The target is a phosphoenolpyruvate–glycerone phosphotransferase from Bacillota, or possibly one domain of it.

Target sequence: MVGIVIVSHSNKISEGVVDMCREMAGKEQKIISAGGLDDYSLGTDAVKIANAIENADSGDGVLVFADLGSAILSTEMAIDILKDSSKDIRVEIADAPIVEGAIAGSIEAYIGGNLESCLTKAEEVKIFSKLNK

Starting binder, a 75-residue minibinder: MSERERRREALVARMRAEADALMRRGDGVDESVRRIIDRYLDRLRDFVEHDPDADPEQIVRDFRGDFTALIERSQ

The predicted pose of the binder on its target:
Amino acid sequence: MVGIVIVSHSNKISEGVVDMCREMAGKEQKIISAGGLDDYSLGTDAVKIANAIENADSGDGVLVFADLGSAILSTEMAIDILKDSSKDIRVEIADAPIVEGAIAGSIEAYIGGNLESCLTKAEEVKIFSKLNK
Amino acid sequence: MSERERRREALVARMRAEADALMRRGDGVDESVRRIIDRYLDRLRDFVEHDPDADPEQIVRDFRGDFTALIERSQ
């Protein structure tokens, strides 16, 4: 099953997104919060993200979602950390809104989608306008 | 050089200087850590080129958290 990692500058944001995904998906699904510098501080921790990716992987890859574009830099550092540690984990970063994308990607993973289909479903949410624009 | 390009280069130069200062304090920083930092700085350059409204203080905060964690892991 494809694992999900939620990266945010706030632990509260990433935990909230995880909670929403679990309501839509199964309890056995690996959906991991990797937000904030720590429980009380805004920021990012690339080692925390790397550990989350490793823990989310079950051999089918990991799909990562981020709140702000700068969290992509932190996530790519985390991927480099894993490669430096000889961890050969397939990782994709979704170019999608963090909430809608994570829900769509988590549902696809829960129903048995592979990493490519999870990424596709997550990124398809970009075509839907909340204001019909 | 446009003002946007000057701001981008200043941000990248600031992050390089901060990385160098932290690596000096972190005694024994190895080649792999340097390569990870260099790749980060290359990606930062690309990121600020494509997002002209990127918040410099957010980027600095992210880098400090990420780099501090990386240095501590390598010790």

The target's site includes a helical stretch from G69 to D84, where greasy L73, M77 and I81 lie beside acidic E76, D80 and D84. Nearby are helical A46 and V47, and loops carrying H9 and L42 to D45. The binder meets this surface with its second and third helices.

Every structure and outcome here is a computed prediction, untested by experiment. Each mutant is made from the best design so far, the incumbent, and compared with it. Edits always refer to the binder.

What happens with R25E+G65T? R25 has no steady contact, and G65 only grazes target L37, T44 and D45. Predicted binding is essentially unchanged, so the starting design stays. T65 packs on target L37 and hydrogen-bonds to the T44 backbone, while E25 makes no lasting contact. Extra contacts need not bring a net gain.

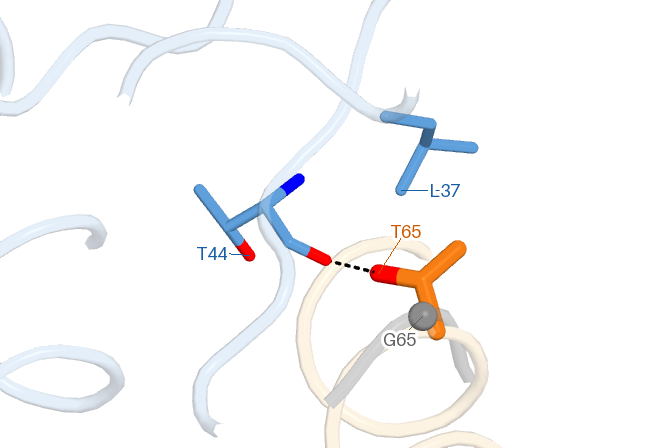
G65T beside target L37 and T44, with the old side chain gray, the new one orange and target residues blue. Only one of the repeated predictions is pictured each time, with dashes for its possible hydrogen bonds; the discussion ignores those that don't recur across predictions.

How does R39H+L70I fare? R39, on helix 2, forms a salt bridge with target D80, and L70, on helix 3, packs on target I81. The mutant is predicted to bind worse. I70 touches target M77 as well as I81, but H39 offers D80 only a hydrogen bond and packing, and binder R43 also loses its bridge to D80. Weaker charge pairing is a plausible cause, since histidine is short and mostly neutral.

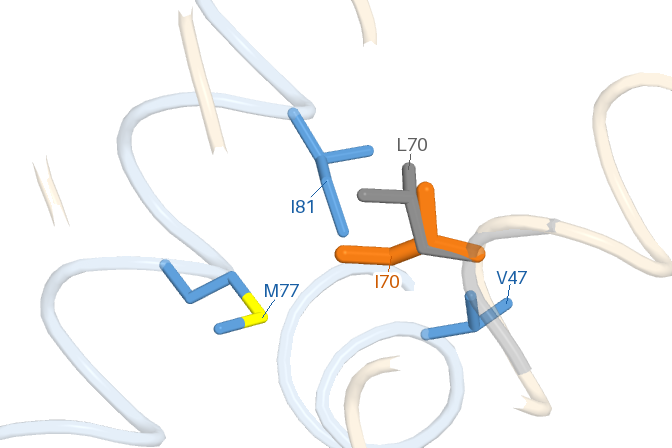
L70I with target V47, M77 and I81.

What about I36V+R61E+D62N+G65M? I36 packs on target D80, I81 and D84, R61 rests on target G43, D62 hydrogen-bonds to target H9 and S70, and G65 skims the neighboring loop. This mutant scores far below the incumbent, and the model cannot place it reliably. With no trustworthy contacts to read, the blame cannot be divided among the edits.

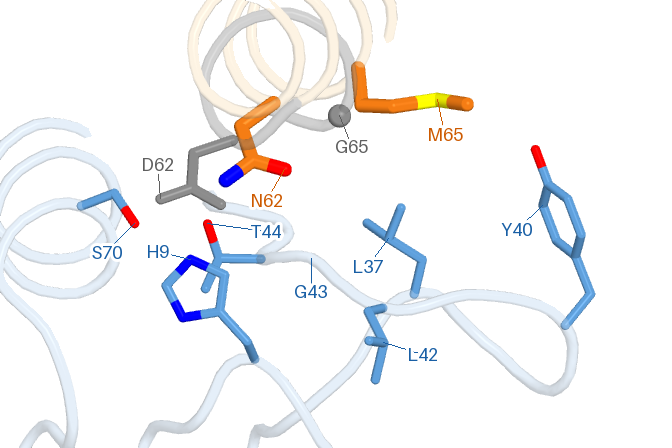
D62N and G65M near target H9, L37, G43, T44 and S70.

Where does I36F+D62L+D66V+L70Q land? I36 and L70 both touch target I81, and D62 bonds to target H9 and S70. D66 hydrogen-bonds to target T44 and S74 and to the backbone of D45 and A46. The result is expected to be a much weaker binder, with no dependable pose. Leucine and valine side chains cannot make the aspartates' hydrogen bonds, which may matter, though the other edits could also contribute.

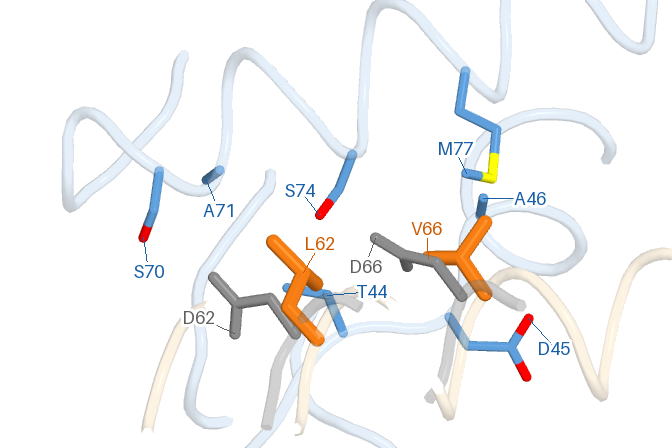
D66V and D62L, overlaid on the incumbent's pose, near target T44, D45, A46, S70 and S74.

What does G26F+F47Y do? G26 sits in a loop without steady target contact, while F47, on helix 2, packs on target G69, S70 and L73. The pair is predicted to strengthen binding, and this mutant becomes the incumbent. Y47 keeps the aromatic packing and adds a hydrogen bond to the target's S70 backbone, although binder R43 loses its salt bridge to target E76. The added hydroxyl is an attractive explanation, but F26, which stays off the interface, could act indirectly.

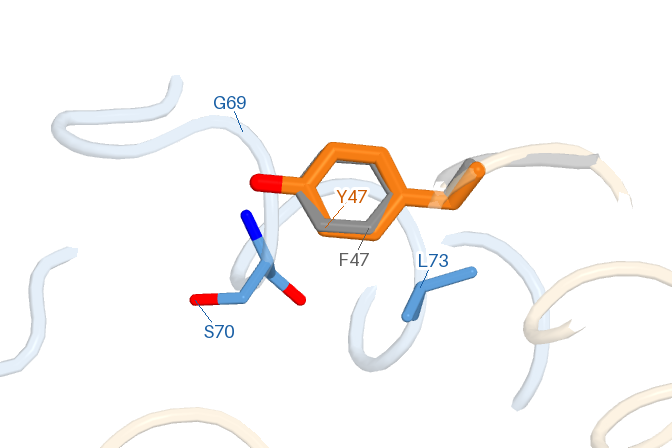
F47Y against target G69, S70 and L73.

And I37A+D66L? I37 just brushes target M77, whereas D66 holds its hydrogen-bond network around target T44 to A46 and S74. This mutant is predicted to bind far worse, and its placement is uncertain. Leucine may leave those polar groups without a partner, and trimming I37 might loosen the binder's own packing.

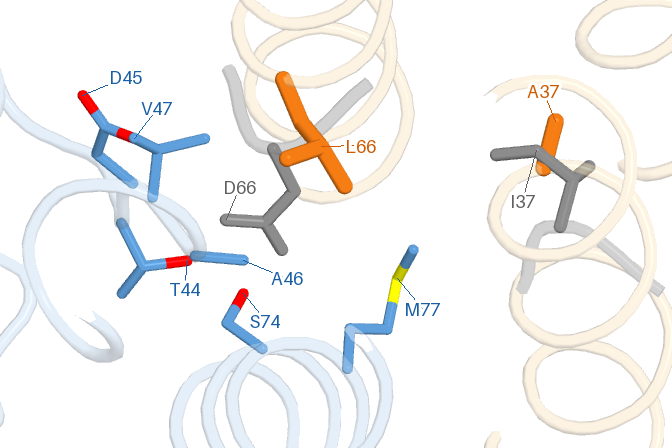
D66L and I37A with target T44 to V47, S74 and M77.

Which way does Y40A+A69S go? Binder Y40 covers target L73 and M77, and A69 touches target V47. The mutant scores above the incumbent and replaces it. A40 still touches M77, and S69 keeps V47 while adding a hydrogen bond to target D45. Binder F63 and F67 now pack on target L73 and M77, respectively. Removing the bulky tyrosine may let these rings settle in, although the serine's share cannot be separated.

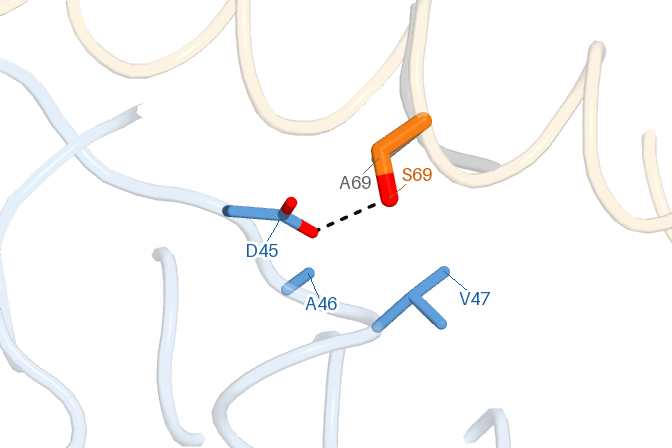
A69S beside target D45, A46 and V47.

What comes of F63I+D66S+L70Y, all on helix 3? F63 lies on target L73, D66 bonds around target T44 and S74, and L70 touches target I81. Predicted binding stays about level, and the edits are not kept. I63 retains L73, S66 bonds to target S74 and the A46 backbone, and Y70 spreads over target V47, M77 and I81. Position 66 apparently can do without a charge when it holds a small polar residue.

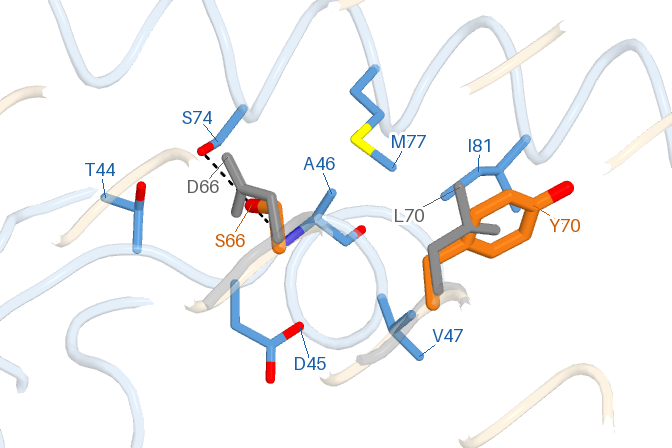
D66S and L70Y with target T44 to V47, S74, M77 and I81.

How about E49S+L70Y? E49, on helix 2, has no steady contact, and L70 again starts on target I81. The mutant scores about even with the incumbent, which stays. S49 remains off the interface, and Y70 again spans target V47, M77 and I81, while binder D66 loses its packing on M77. The broader ring fits, but brings no evident advantage in this setting.

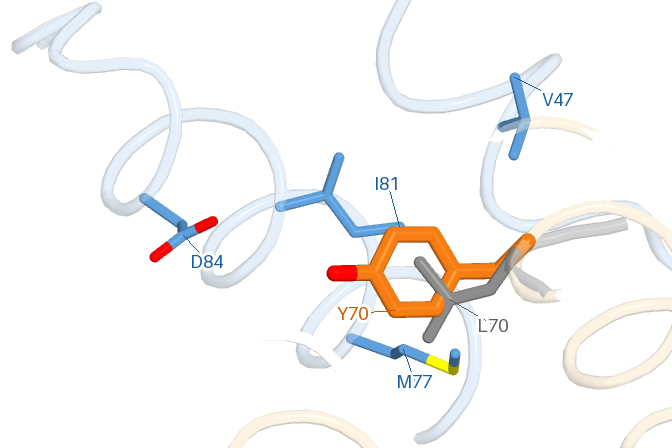
L70Y near target V47, M77, I81 and D84.

What follows from A54V+D66S+L70Y? A54 is a loop residue with no steady contact, D66 bonds around target T44 to A46, and L70 packs on target I81. This combination is expected to be a stronger binder and is carried forward. S66 bonds to the target's A46 backbone and packs on A46 and M77, Y70 covers its hydrophobic patch, and binder D62 gains side-chain bonds to target T44.

The same edits at 66 and 70 were neutral alongside F63I, so keeping F63 may matter. V54 may help too, though it makes no steady contact that would explain how.

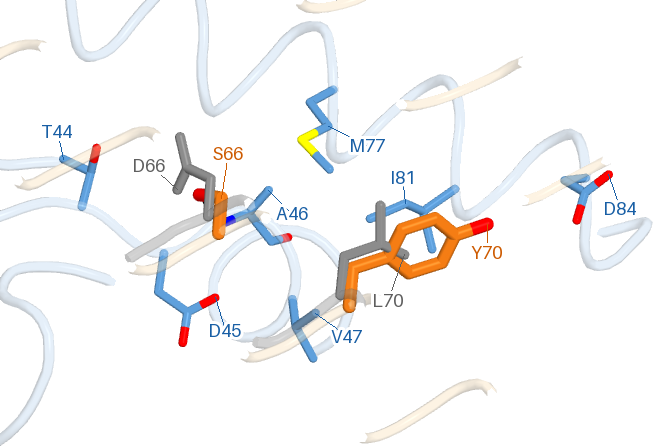
D66S and L70Y near target T44 to V47, M77, I81 and D84.

How does the interface take R39I+F67H? R39 pairs with target D80, and F67 packs on target M77. These edits are predicted to weaken binding sharply. I39 hardly reaches D80, and H67 still lies on M77. The likely costs are a lost salt bridge and a more polar ring against methionine, in unknown proportions.

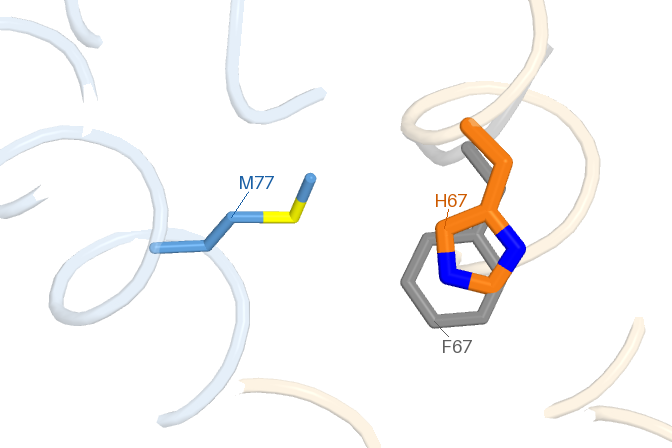
F67H against target M77.

What of R39E+Y47E+R61D+F63Q? R39 bridges to target D80, Y47 covers target G69, S70 and L73, R61 rests on target L42 and G43, and F63 packs on L73. The mutant scores below the incumbent. E39 scarcely meets D80, E47 keeps only L73, and D61 has no steady partner, though Q63 adds bonds to target S74 and the S70 backbone. Adding acids near an acidic surface while removing two aromatic rings probably outweighs those bonds.

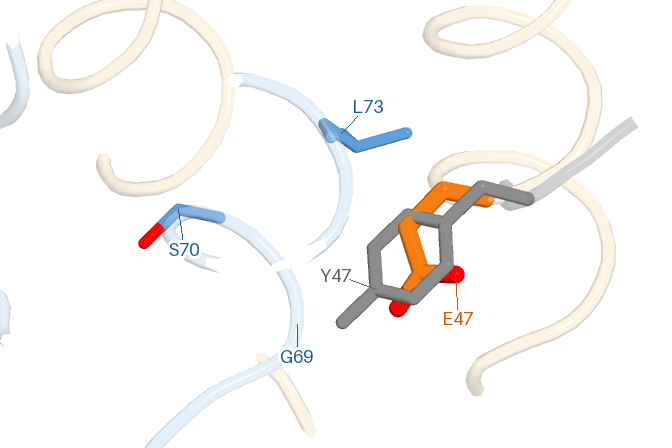
Y47E with target G69, S70 and L73.

Where does R61I+F67L leave things? R61 lies along target L42 and G43, and F67 sits on target M77. The mutant is expected to be a weaker binder. I61 keeps only L42, and L67 makes scant contact with M77. Binder S32 and D62 also lose hydrogen bonds to target D84 and H9, respectively. The shorter side chains may fill the interface less well and let it shift.

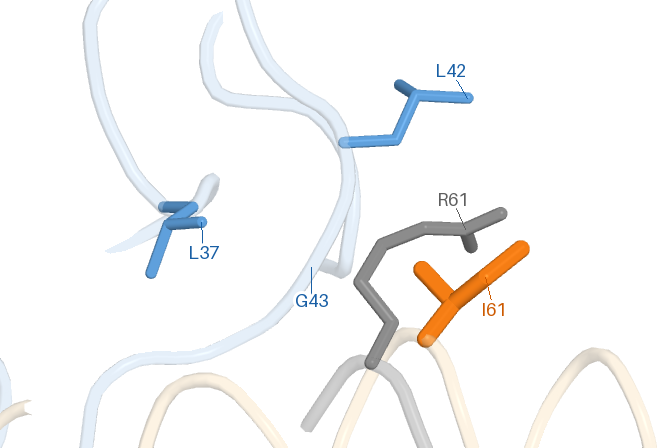
R61I beside target L37, L42 and G43.

What is the effect of R35L+F63H+R73A? R35 grazes target D84, F63 packs on target L73, and R73 touches target V47. Predicted binding hardly moves, so the incumbent remains. H63 preserves the L73 contact, while L35 and A73 have no steady partners. These two arginines seem dispensable, and neither was forming a salt bridge with the target.

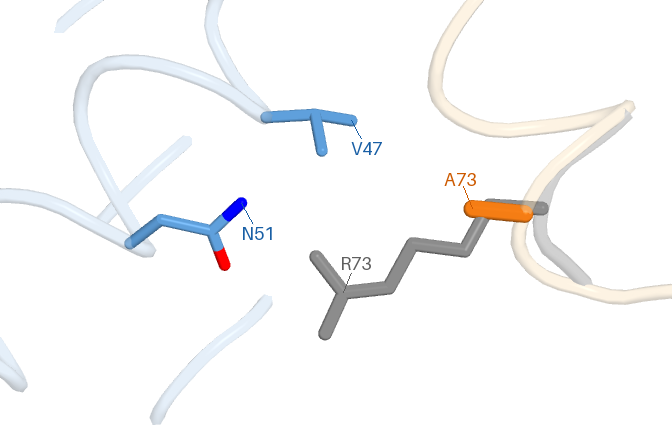
R73A near target V47 and N51.

How does V48L+D62N+R73A+Q75A compare? V48 and Q75 have no steady contacts, R73 touches target V47, and D62 hydrogen-bonds to target H9, T44 and S70. The mutant is predicted to bind better and takes over as incumbent. N62 keeps the bonds to H9 and T44, gives up S70, and packs on target G43 and T44. The other new residues stay off the interface.

A neutral amide may suit this loop by bonding without burying a charge, but no mutant isolates it. D62N also appeared in an earlier mutant that scored far below its incumbent, so the accompanying residues matter.

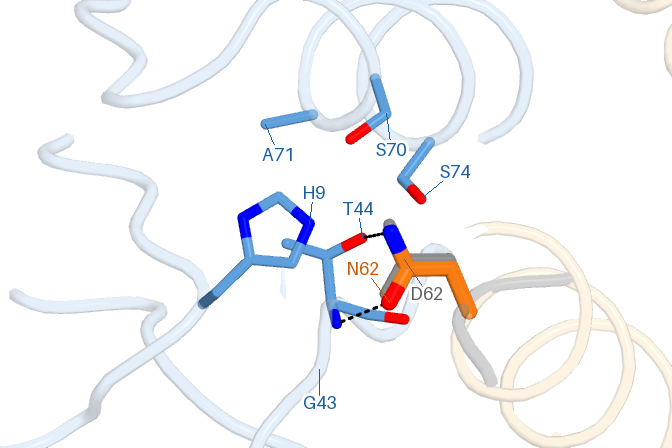
D62N among target H9, G43, T44, S70 and S74.

What happens with N62L+S66F? N62 bonds to target H9 and T44, and S66 to the target's A46 backbone. This mutant is predicted to bind much worse. L62 packs on target S70, and F66 on target A46 and M77, but the hydrogen bonds at both positions vanish, as does binder R39's salt bridge to target D80. As with the earlier hydrophobic edits here, packing seems a poor substitute for polar partners.

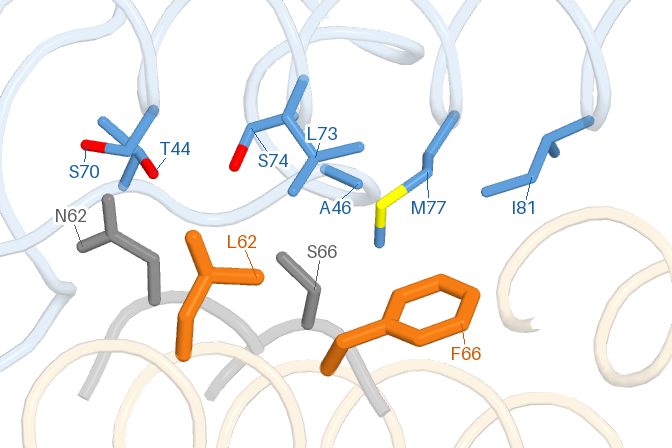
N62L and S66F near target T44, A46, S70, S74 and M77.

And how does Y47H+F67L do? Y47 packs on target G69, S70 and L73 and bonds to the S70 backbone, while F67 rests on target M77. The edits are predicted to weaken binding and are dropped. H47 retains G69 and L73 but loses S70, L67 still touches M77, and binder Q58 and N62 lose contacts with target H9. Both smaller side chains may fit less snugly than the rings they replace.

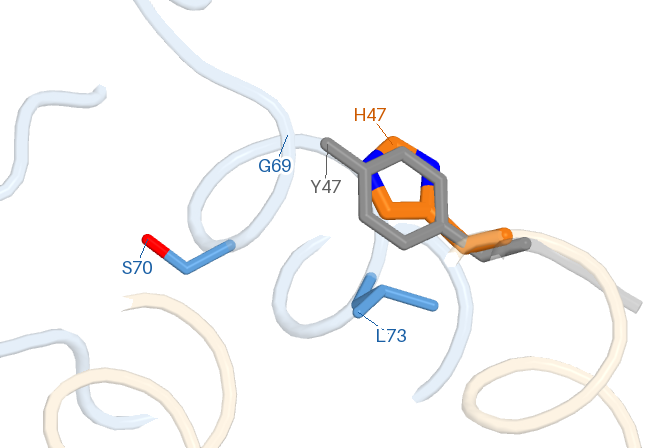
Y47H with target G69, S70 and L73.

The best design overall therefore carries G26F+Y40A+F47Y+V48L+A54V+D62N+D66S+A69S+L70Y+R73A+Q75A. It scores far above the starting design, and its interface is predicted with confidence.

Final sequence: MSERERRREALVARMRAEADALMRRFDGVDESVRRIIDRALDRLRDYLEHDPDVDPEQIVRNFRGSFTSYIEASA

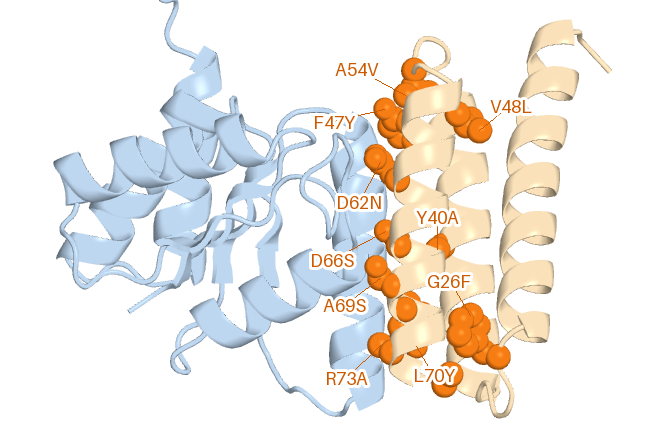
The final complex, with the target pale blue, the binder pale orange and the side chains that differ from the start as orange spheres.

What, then, does this target want? Since edits always came in groups, these are patterns rather than isolated effects. Over the target's hydrophobic stripe, the predictions favor aromatic cover: binder Y47 on G69, S70 and L73, F63 on L73, F67 on M77, and Y70 across V47, M77 and I81. Binder I36 and a small A40 complete the packing, and position 63 appears to tolerate isoleucine or histidine.

Along the acidic edge, they favor binder R39 and R43 facing target D80 and E76, with S32 bonding to target D84. Around the target's H9 and T44 to A46, they favor compact hydrogen-bonding residues, namely binder N62, S66 and S69.

The changes to avoid are those that recur in mutants predicted to bind worse: hydrophobic side chains at binder positions 62 and 66, replacement of I36, R39 or R61, and the exchange of Y47 or F67 for something smaller.